Side-chain replacements in a minibinder against a Myxococcota nucleotidyltransferase domain-containing protein

Target sequence: MDAEHIAGVPRPPGPGGRPSTPLDVRPLRVLLERIEARFHPEQVWLFGSRARGEASPDSDWDLLVVVPDSLLDVDLDPVVAWRLQRGSGVRADVIPCRASEFRSDRDTVNTIAYSATHDGFRLDER

Starting minibinder, 65 residues: MPRPRTYLELFEEMFKLFRAFFDQGLEEIYQRARRVAEEAAGAPGDPQDRRIMARLWSATQAAAQ

Modelled complex:
């Protein structure tokens, strides 16, 4: 009997037994370029099921985009963000949030900002 | 009696419906979004998240006209 088909075998162990990188965000490349050009954001966070490691291949990408307080209300219209993700190669919920509102909410449970900062990953490298 | 949905659960559903409506334009999607907006109006939620919800619903209503 061949032992070649062992379902459920864990990935080969590294020294700590855990992967060092959380997740592949290369599919977001086009969308992140568009977000940078349109919003000039102060921060971009990935949150939701993909950040928690609970996603399927069909799961949406959830992005919180921390924008300068100076952006006008017309820039915060969800249609603006929807247009950015359309045709980018992913289905994404792109949520702009003013920086002052982000700072106010990030430590308040049951808010979008709390979810991003406690379960999420920051995508904008410095 | 089913438990009321949390504001964040309603928020996630509204985002899905918003995208679906802008992609497909179907009246049934609009009516589902309206019901989510009505439920959210009665649910406790953070004022800043409420503003985001209100923007989503307002954009959906405008597109339906």
């Amino acid at each position: 009997m061949d032992a070649e088909h062992i379902a459920g075998v864990p990935r080969p162990p590294g020294p700590g037994g855990r992967p060092s990188t959380p997740l592949d965000v290369r599919p977001l490349r086009v969308l992140l370029e568009r977000i940078e050009a349109r919003f000039h954001p102060e921060q971009v966070w990935l949150f939701g099921s993909r950040a928690r490691g609970e996603a399927s291949p069909d799961s949406d990408w959830d992005l919180l985009v921390v924008v300068p307080d100076s952006l006008l209300d017309v820039d915060l219209d969800p249609v603006v963000a929807w247009r950015l993700q359309r045709g980018s190669g992913v289905r994404a919920d792109v949520i702009p949030c003013r920086a002052s509102e982000f700072r106010s909410d990030r430590d308040t449970v049951n808010t979008i900002a709390y979810s991003a900062t406690h379960d999420g990953f920051r995508l904008d490298e410095r | 009696m089913p438990r009321p949905r949390t504001y964040l659960e309603l928020f996630e559903e509204m985002f899905k419906l918003f995208r679906a409506f802008f992609d497909q334009g179907l009246e049934e999607i609009y009516q589902r979004a309206r019901r989510v907006a009505e439920e959210a109006a009665g649910a406790p939620g953070d004022p800043q998240d409420r503003r985001i919800m209100a923007r989503l619903w307002s954009a959906t209503q405008a597109a339906a006209q």

The site on this nucleotidyltransferase domain-containing protein has a hydrophobic centre and an acidic rim. The centre comprises the target's helical residues Pro78, Val79, Trp82 and Ile112 and the strand residue Ile95, while the rim includes Asp60, Asp93, Glu101 and Asp105. The binder meets this surface with its first and third helices and a loop. All structures and outcomes described here are computed, with the effect of each change judged from a predicted complex and never measured. Each round modifies the current lead, the best design up to that point.

Round 1. The binder's aspartate 49 is changed to serine. In the third helix, Asp49 lies against target Thr111 and Ile112 and hydrogen-bonds to the Ile112 backbone, although it is near the like-charged target Asp105. The variant ranks far worse than the starting design and is dropped. It cannot be placed reliably on the target, so the backbone hydrogen bond may matter more than the charge repulsion.

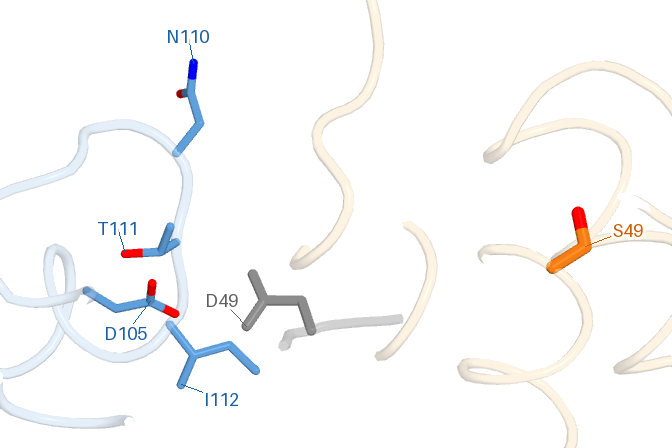
Aspartate 49 to serine, overlaid on the earlier pose near target Asp105, Thr111 and Ile112, with the old side chain gray, the new one orange and target residues blue. Throughout, dashed lines are the polar contacts of just the one model drawn; the description keeps to bonds found in a majority of the models.

Round 2. Binder arginines 19 and 55 are both changed to lysine. Arg19, in the first helix, forms salt bridges with target Asp60 and Asp93 and rests on Trp82; Arg55, in the third, contacts target Leu76 and Pro78. Predicted affinity decreases, and the starting design stays. The variant's placement is uncertain, but lysine preserves charge, so arginine's reach or flat guanidinium group probably matters at one or both positions.

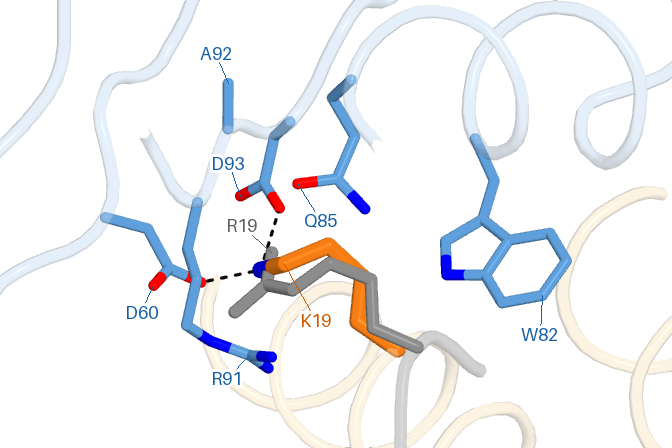
Arginine 19 to lysine, with target Asp60, Trp82 and Asp93.

Round 3. The binder's first helix takes leucine 8 to threonine and aspartate 23 to serine. Leu8 contacts target Ile112, whereas Asp23 only grazes target Trp82 and Arg86. The pair is predicted to weaken binding and is discarded. Thr8 merely brushes target Asn110, and Ser23 target Trp82. Lost hydrophobic packing at position 8 is a plausible cause, though it is not isolated.

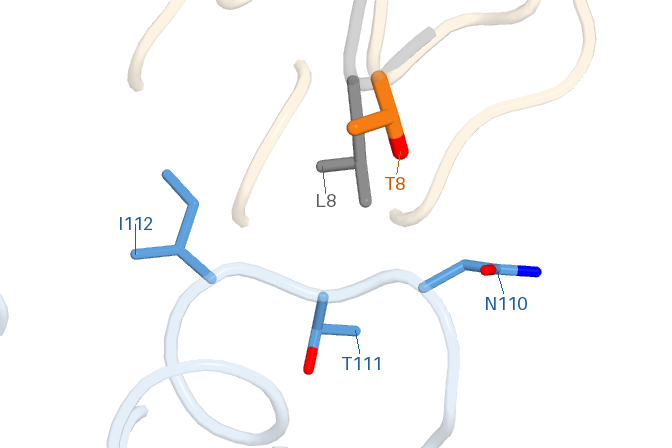
Leucine 8 to threonine, with target Asn110, Thr111 and Ile112.

Round 4. The replacement is phenylalanine 22 to methionine, where the binder's first helix covers target Val79 and Trp82. Predicted affinity increases greatly, and the variant becomes the current lead. Met22 has the same partners, so the contacts alone do not explain the gain. Its flexible side chain may fit this surface better than a rigid ring.

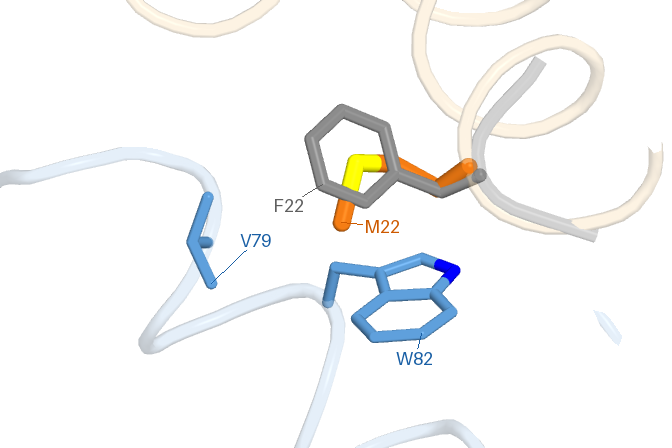
Phenylalanine 22 to methionine, with target Val79 and Trp82.

Round 5. The binder's third helix takes isoleucine 52 to glutamine and alanine 62 to arginine. Ile52 rests on target Ile95, and Ala62 has no consistent partner. The pair is predicted to stabilize the complex, and both are carried forward. Gln52 hydrogen-bonds to the backbone of target Pro96, Arg62 forms a salt bridge with target Asp77, and binder Gln48 gains a hydrogen bond to target Asp105. Any of these polar links could contribute.

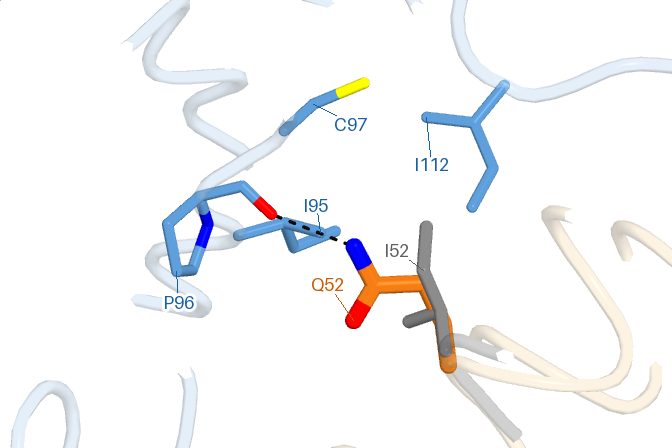
Isoleucine 52 to glutamine, with target Ile95, Pro96 and Cys97.

Round 6. Binder phenylalanine 15 is changed to tryptophan and methionine 22 to aspartate. Phe15 lies along target Asp93, Val94 and Ile95, and Met22 on target Val79 and Trp82. The variant ranks far worse and is set aside. Trp15 reaches target Pro78 but leaves Val94 and Ile95, while Asp22 hydrogen-bonds to target Trp82 but leaves Val79. Excess bulk beside the strand, a charge on a hydrophobic patch, or both may be responsible.

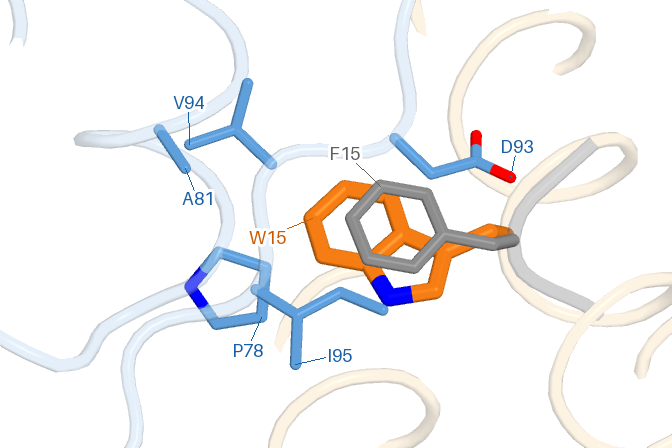
Phenylalanine 15 to tryptophan, with target Pro78, Asp93, Val94 and Ile95.

Round 7. The binder receives aspartate 23 to methionine and alanine 59 to valine. In the current lead, Asp23 hydrogen-bonds to target Trp82, and Ala59, in the third helix, sits against target Pro78. Predicted affinity decreases sharply, so neither is kept. Met23 loses the hydrogen bond. Val59 adds contact with target Val79, yet binder Phe15, Phe18 and Arg19 each lose some packing, so the branched side chain may be displacing the first helix.

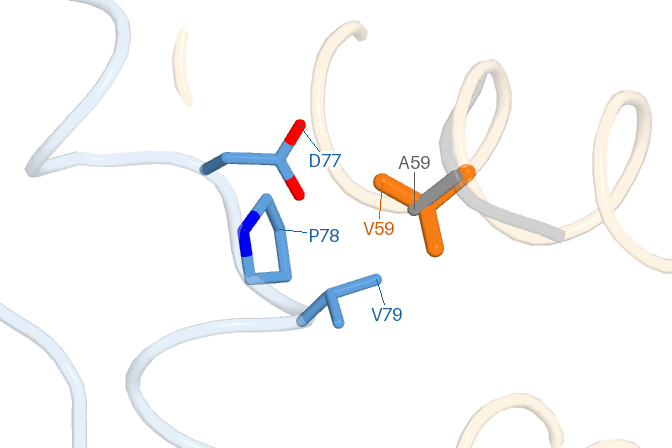
Alanine 59 to valine, with target Asp77, Pro78 and Val79.

Round 8. Binder glutamate 12 is changed to leucine and arginine 51 to histidine. Glu12 lies near the like-charged target Asp62, and Arg51 forms a salt bridge with target Glu101. The variant ranks about the same, and the current lead stands. Leu12 contacts target Phe47 and Asp62, His51 has no regular partner, and binder Arg55 gains a salt bridge with target Asp73. The gains and losses may cancel, or neither position may matter much.

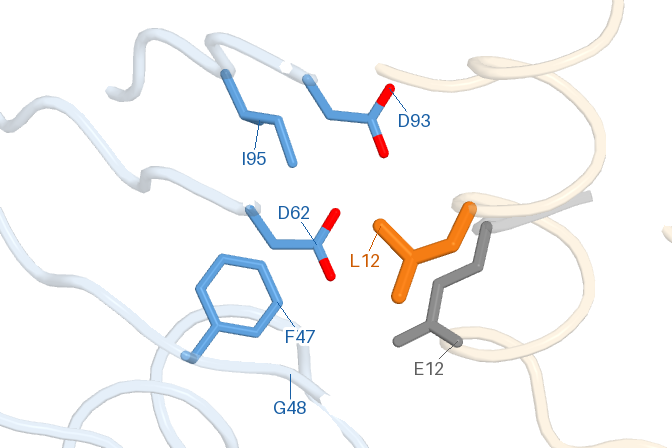
Glutamate 12 to leucine, with target Phe47 and Asp62.

Round 9. The binder's first helix takes phenylalanine 18 to valine and arginine 19 to tyrosine. Phe18 spans target Pro78, Val79 and Trp82, while Arg19 pairs with target Asp60 and Asp93. The replacements are predicted to destabilize the complex severely and are dropped. Val18 no longer keeps contact with the target. Tyr19 touches target Trp82, Gln85 and Asp93 and hydrogen-bonds to the Val94 backbone, which apparently cannot repay the combined loss of the Phe18 ring and the salt bridges.

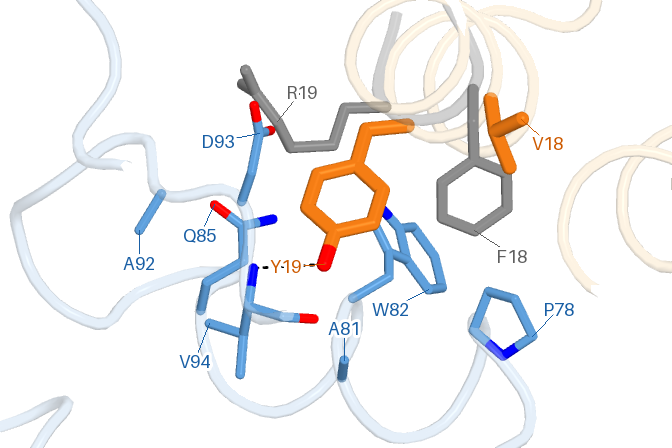
Arginine 19 to tyrosine and phenylalanine 18 to valine, with target Pro78, Trp82, Asp93 and Val94.

Round 10. Binder methionine 22 is changed to leucine and leucine 26 to serine. Met22 covers target Val79 and Trp82, whereas Leu26, in a loop, has no lasting target contact. The variant ranks worse and is not retained. Leu22 keeps target Trp82 but loses Val79, binder Asp23 loses its hydrogen bond, and Ser26 remains unengaged. Together with round 4, this suggests that position 22 suits an unbranched hydrophobic chain, although a loop effect remains possible.

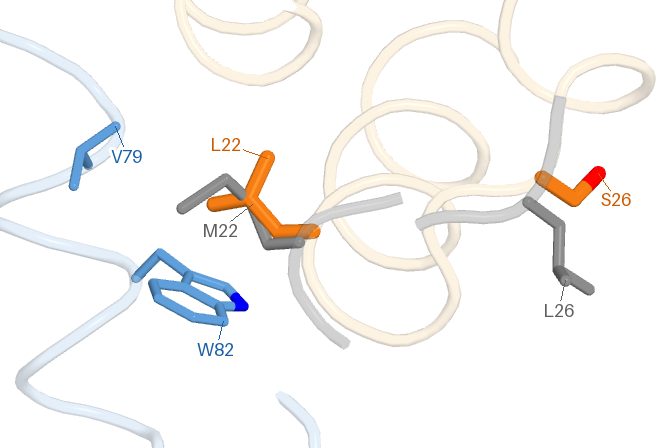
Methionine 22 to leucine and leucine 26 to serine, with target Val79 and Trp82.

Round 11. The binder's third helix takes alanine 59 to leucine and arginine 62 to asparagine. Ala59 abuts target Pro78, and Arg62 pairs with target Asp77. Binding is predicted to weaken greatly, leaving the current lead in place. No dependable arrangement of the complex emerges. Leucine may crowd the proline, and the short, neutral asparagine cannot form a salt bridge, but their effects cannot be separated.

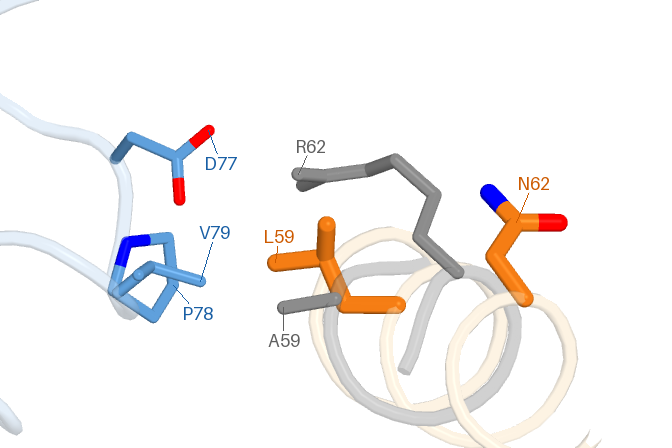
Alanine 59 to leucine and arginine 62 to asparagine, with target Asp77, Pro78 and Val79.

Round 12. Binder phenylalanine 11 is changed to tyrosine and phenylalanine 18 to isoleucine. Phe11 contacts target Ile95 and Ile112, and Phe18 contacts target Pro78, Val79 and Trp82. The variant ranks far worse and is discarded. Tyr11 retains its partners, whereas Ile18 only skims target Pro78. As in round 9, position 18 seems to need its ring, though a hydroxyl among the target's isoleucines could also be costly.

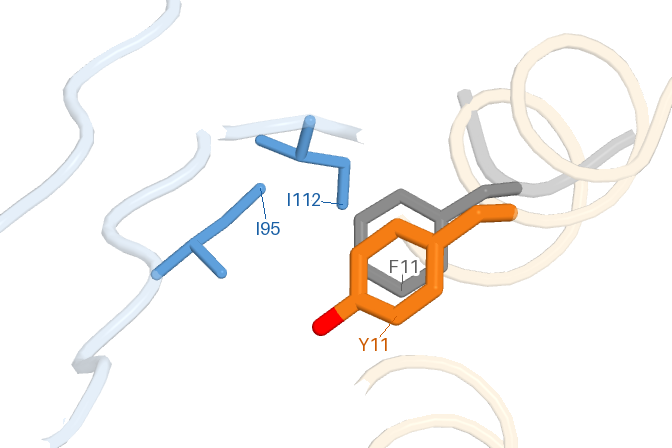
Phenylalanine 11 to tyrosine, with target Ile95 and Ile112.

Round 13. The binder receives leucine 8 to proline and arginine 55 to methionine. Leu8 touches target Ile112, and Arg55 lies on target Leu76 and Pro78, near the target's like-charged Arg98. Predicted affinity decreases, and neither is kept. Pro8 shifts to target Asn110 and Thr111, while Met55 preserves the packing without the charge. Proline may disturb the first helix, and any relief of repulsion appears insufficient to compensate.

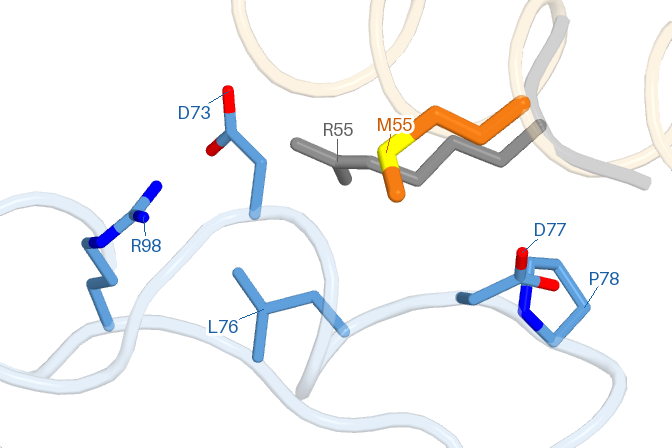
Arginine 55 to methionine, with target Leu76, Pro78 and Arg98.

Round 14. Binder glutamate 12 is changed to glutamine and arginine 55 to tyrosine. Each original residue sits near a like charge, target Asp62 and Arg98 respectively, and Arg55 also contacts target Leu76 and Pro78. The pair is predicted to destabilize the complex and is dropped. Gln12 grazes target Phe47 and Asp62, Tyr55 loses target Leu76, and binder Asp49 loses its hydrogen bond to the target backbone. These losses may outweigh the reduced repulsion.

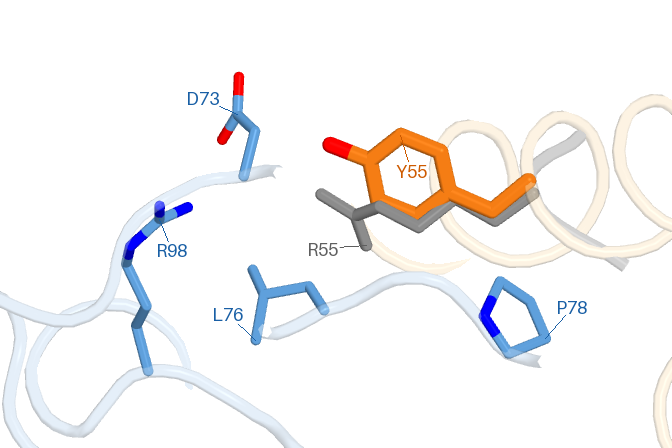
Arginine 55 to tyrosine, with target Leu76, Pro78 and Arg98.

Round 15. The binder takes arginine 19 to histidine and arginine 55 to isoleucine. Arg19 bridges target Asp60 and Asp93, and Arg55 rests on target Leu76 and Pro78. Predicted affinity decreases steeply, so the current lead stands. His19 contacts only target Trp82 and Gln85, and Ile55 only target Pro78. Binder Lys16 takes over the salt bridges, so a nearby positive charge is apparently not enough to offset losing both arginines.

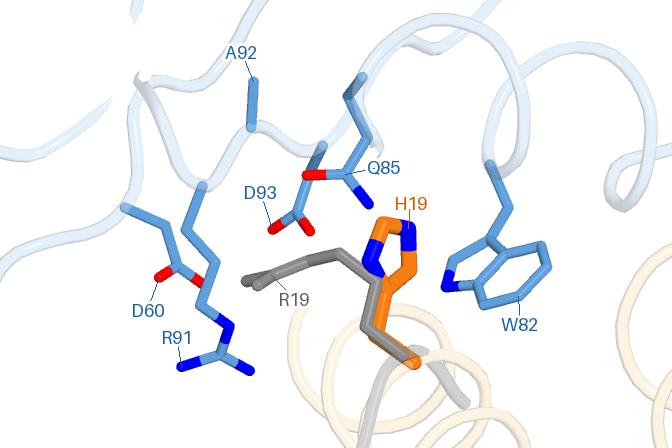
Arginine 19 to histidine, with target Asp60, Trp82, Gln85 and Asp93.

Round 16. The replacement is aspartate 46 to arginine, in the binder loop before the third helix. Asp46 touches target Thr111 and lies near the target's like-charged Asp105. Predicted affinity is essentially unchanged, and the variant is not adopted. Arg46 forms a salt bridge with target Asp105, hydrogen-bonds to Ser104 and contacts Thr108 and Thr111. These contacts leave the lack of gain unexplained, though exposed ion pairs often contribute little.

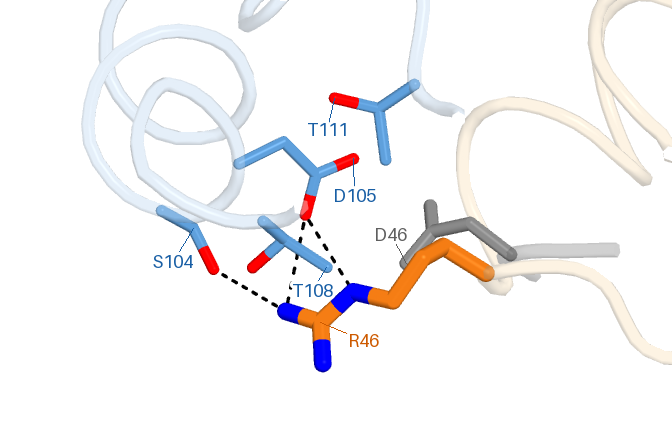
Aspartate 46 to arginine, with target Ser104, Asp105, Thr108 and Thr111.

Round 17. Binder phenylalanine 15 is changed to isoleucine, together with aspartate 46 to arginine. Phe15 lies along target Asp93, Val94 and Ile95, and Asp46 beside target Thr111 and Asp105. The pair is predicted to strengthen binding and enters the current lead. Ile15 keeps target Asp93 and Ile95, Arg46 pairs with target Asp105, and binder Leu8 and Arg19 gain packing. Since Arg46 alone is neutral in effect, the gain probably depends on Ile15, whose smaller size may let the helix settle closer.

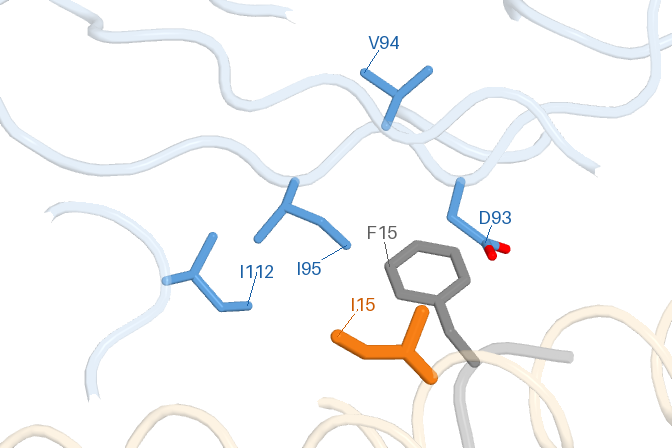
Phenylalanine 15 to isoleucine, with target Asp93, Val94 and Ile95.

Round 18. Binder glutamine 52 is changed to isoleucine, the starting residue. In the current lead, Gln52 makes only marginal contact with target Pro96. The variant ranks about the same, so glutamine stays. Ile52 again rests on target Ile95. The position seems to accept either chemistry, which hints that binder Arg62 matters more in round 5, although the surrounding sequence differs.

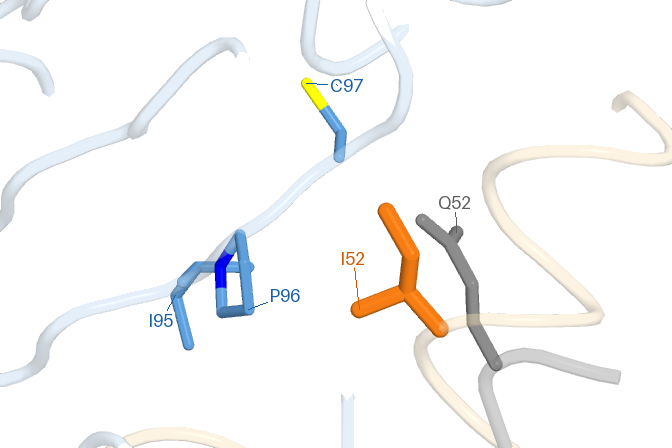
Glutamine 52 to isoleucine, with target Ile95, Pro96 and Cys97.

The best design overall is that of round 17, which ranks far better than the start and has a confidently predicted interface. It carries phenylalanine 15 to isoleucine, phenylalanine 22 to methionine, aspartate 46 to arginine, isoleucine 52 to glutamine and alanine 62 to arginine.

Final sequence: MPRPRTYLELFEEMIKLFRAFMDQGLEEIYQRARRVAEEAAGAPGRPQDRRQMARLWSATQRAAQ

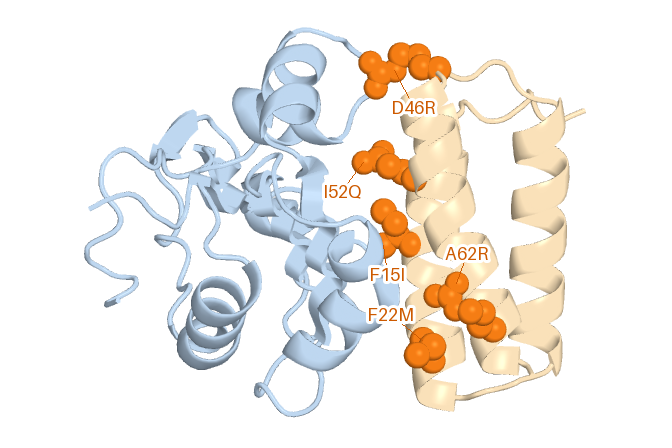
The whole final complex, with the target pale blue, the binder pale orange and the side chains that differ from the start as orange spheres.

Against this target, the predictions favor a first helix with closely fitted hydrophobic side chains: flexible Met22 on target Val79 and Trp82, aromatic Phe18 across that patch and Pro78, and compact Ile15 on the target strand. Binder Leu8 and Phe11 extend the packing toward target Asn110 to Ile112, and a small Ala59 fits against target Pro78. Around this centre, they favor arginine at binder position 19 for target Asp60 and Asp93, at 55 for target Leu76, Pro78 and Asp73, and at 62 for target Asp77. Binder Asp49 is preferred to serine despite its acidic neighbor, while positions 46 and 52, and perhaps 12 and 51, are more permissive.

The predictions disfavor shrinking binder position 18, enlarging 15 or 59, putting a charge or a branched chain at 22, placing threonine or proline at 8, and giving up Arg19 or Arg55. These cautions rest on paired replacements, so they are less certain than the preferences for Met22 over phenylalanine and Asp49 over serine.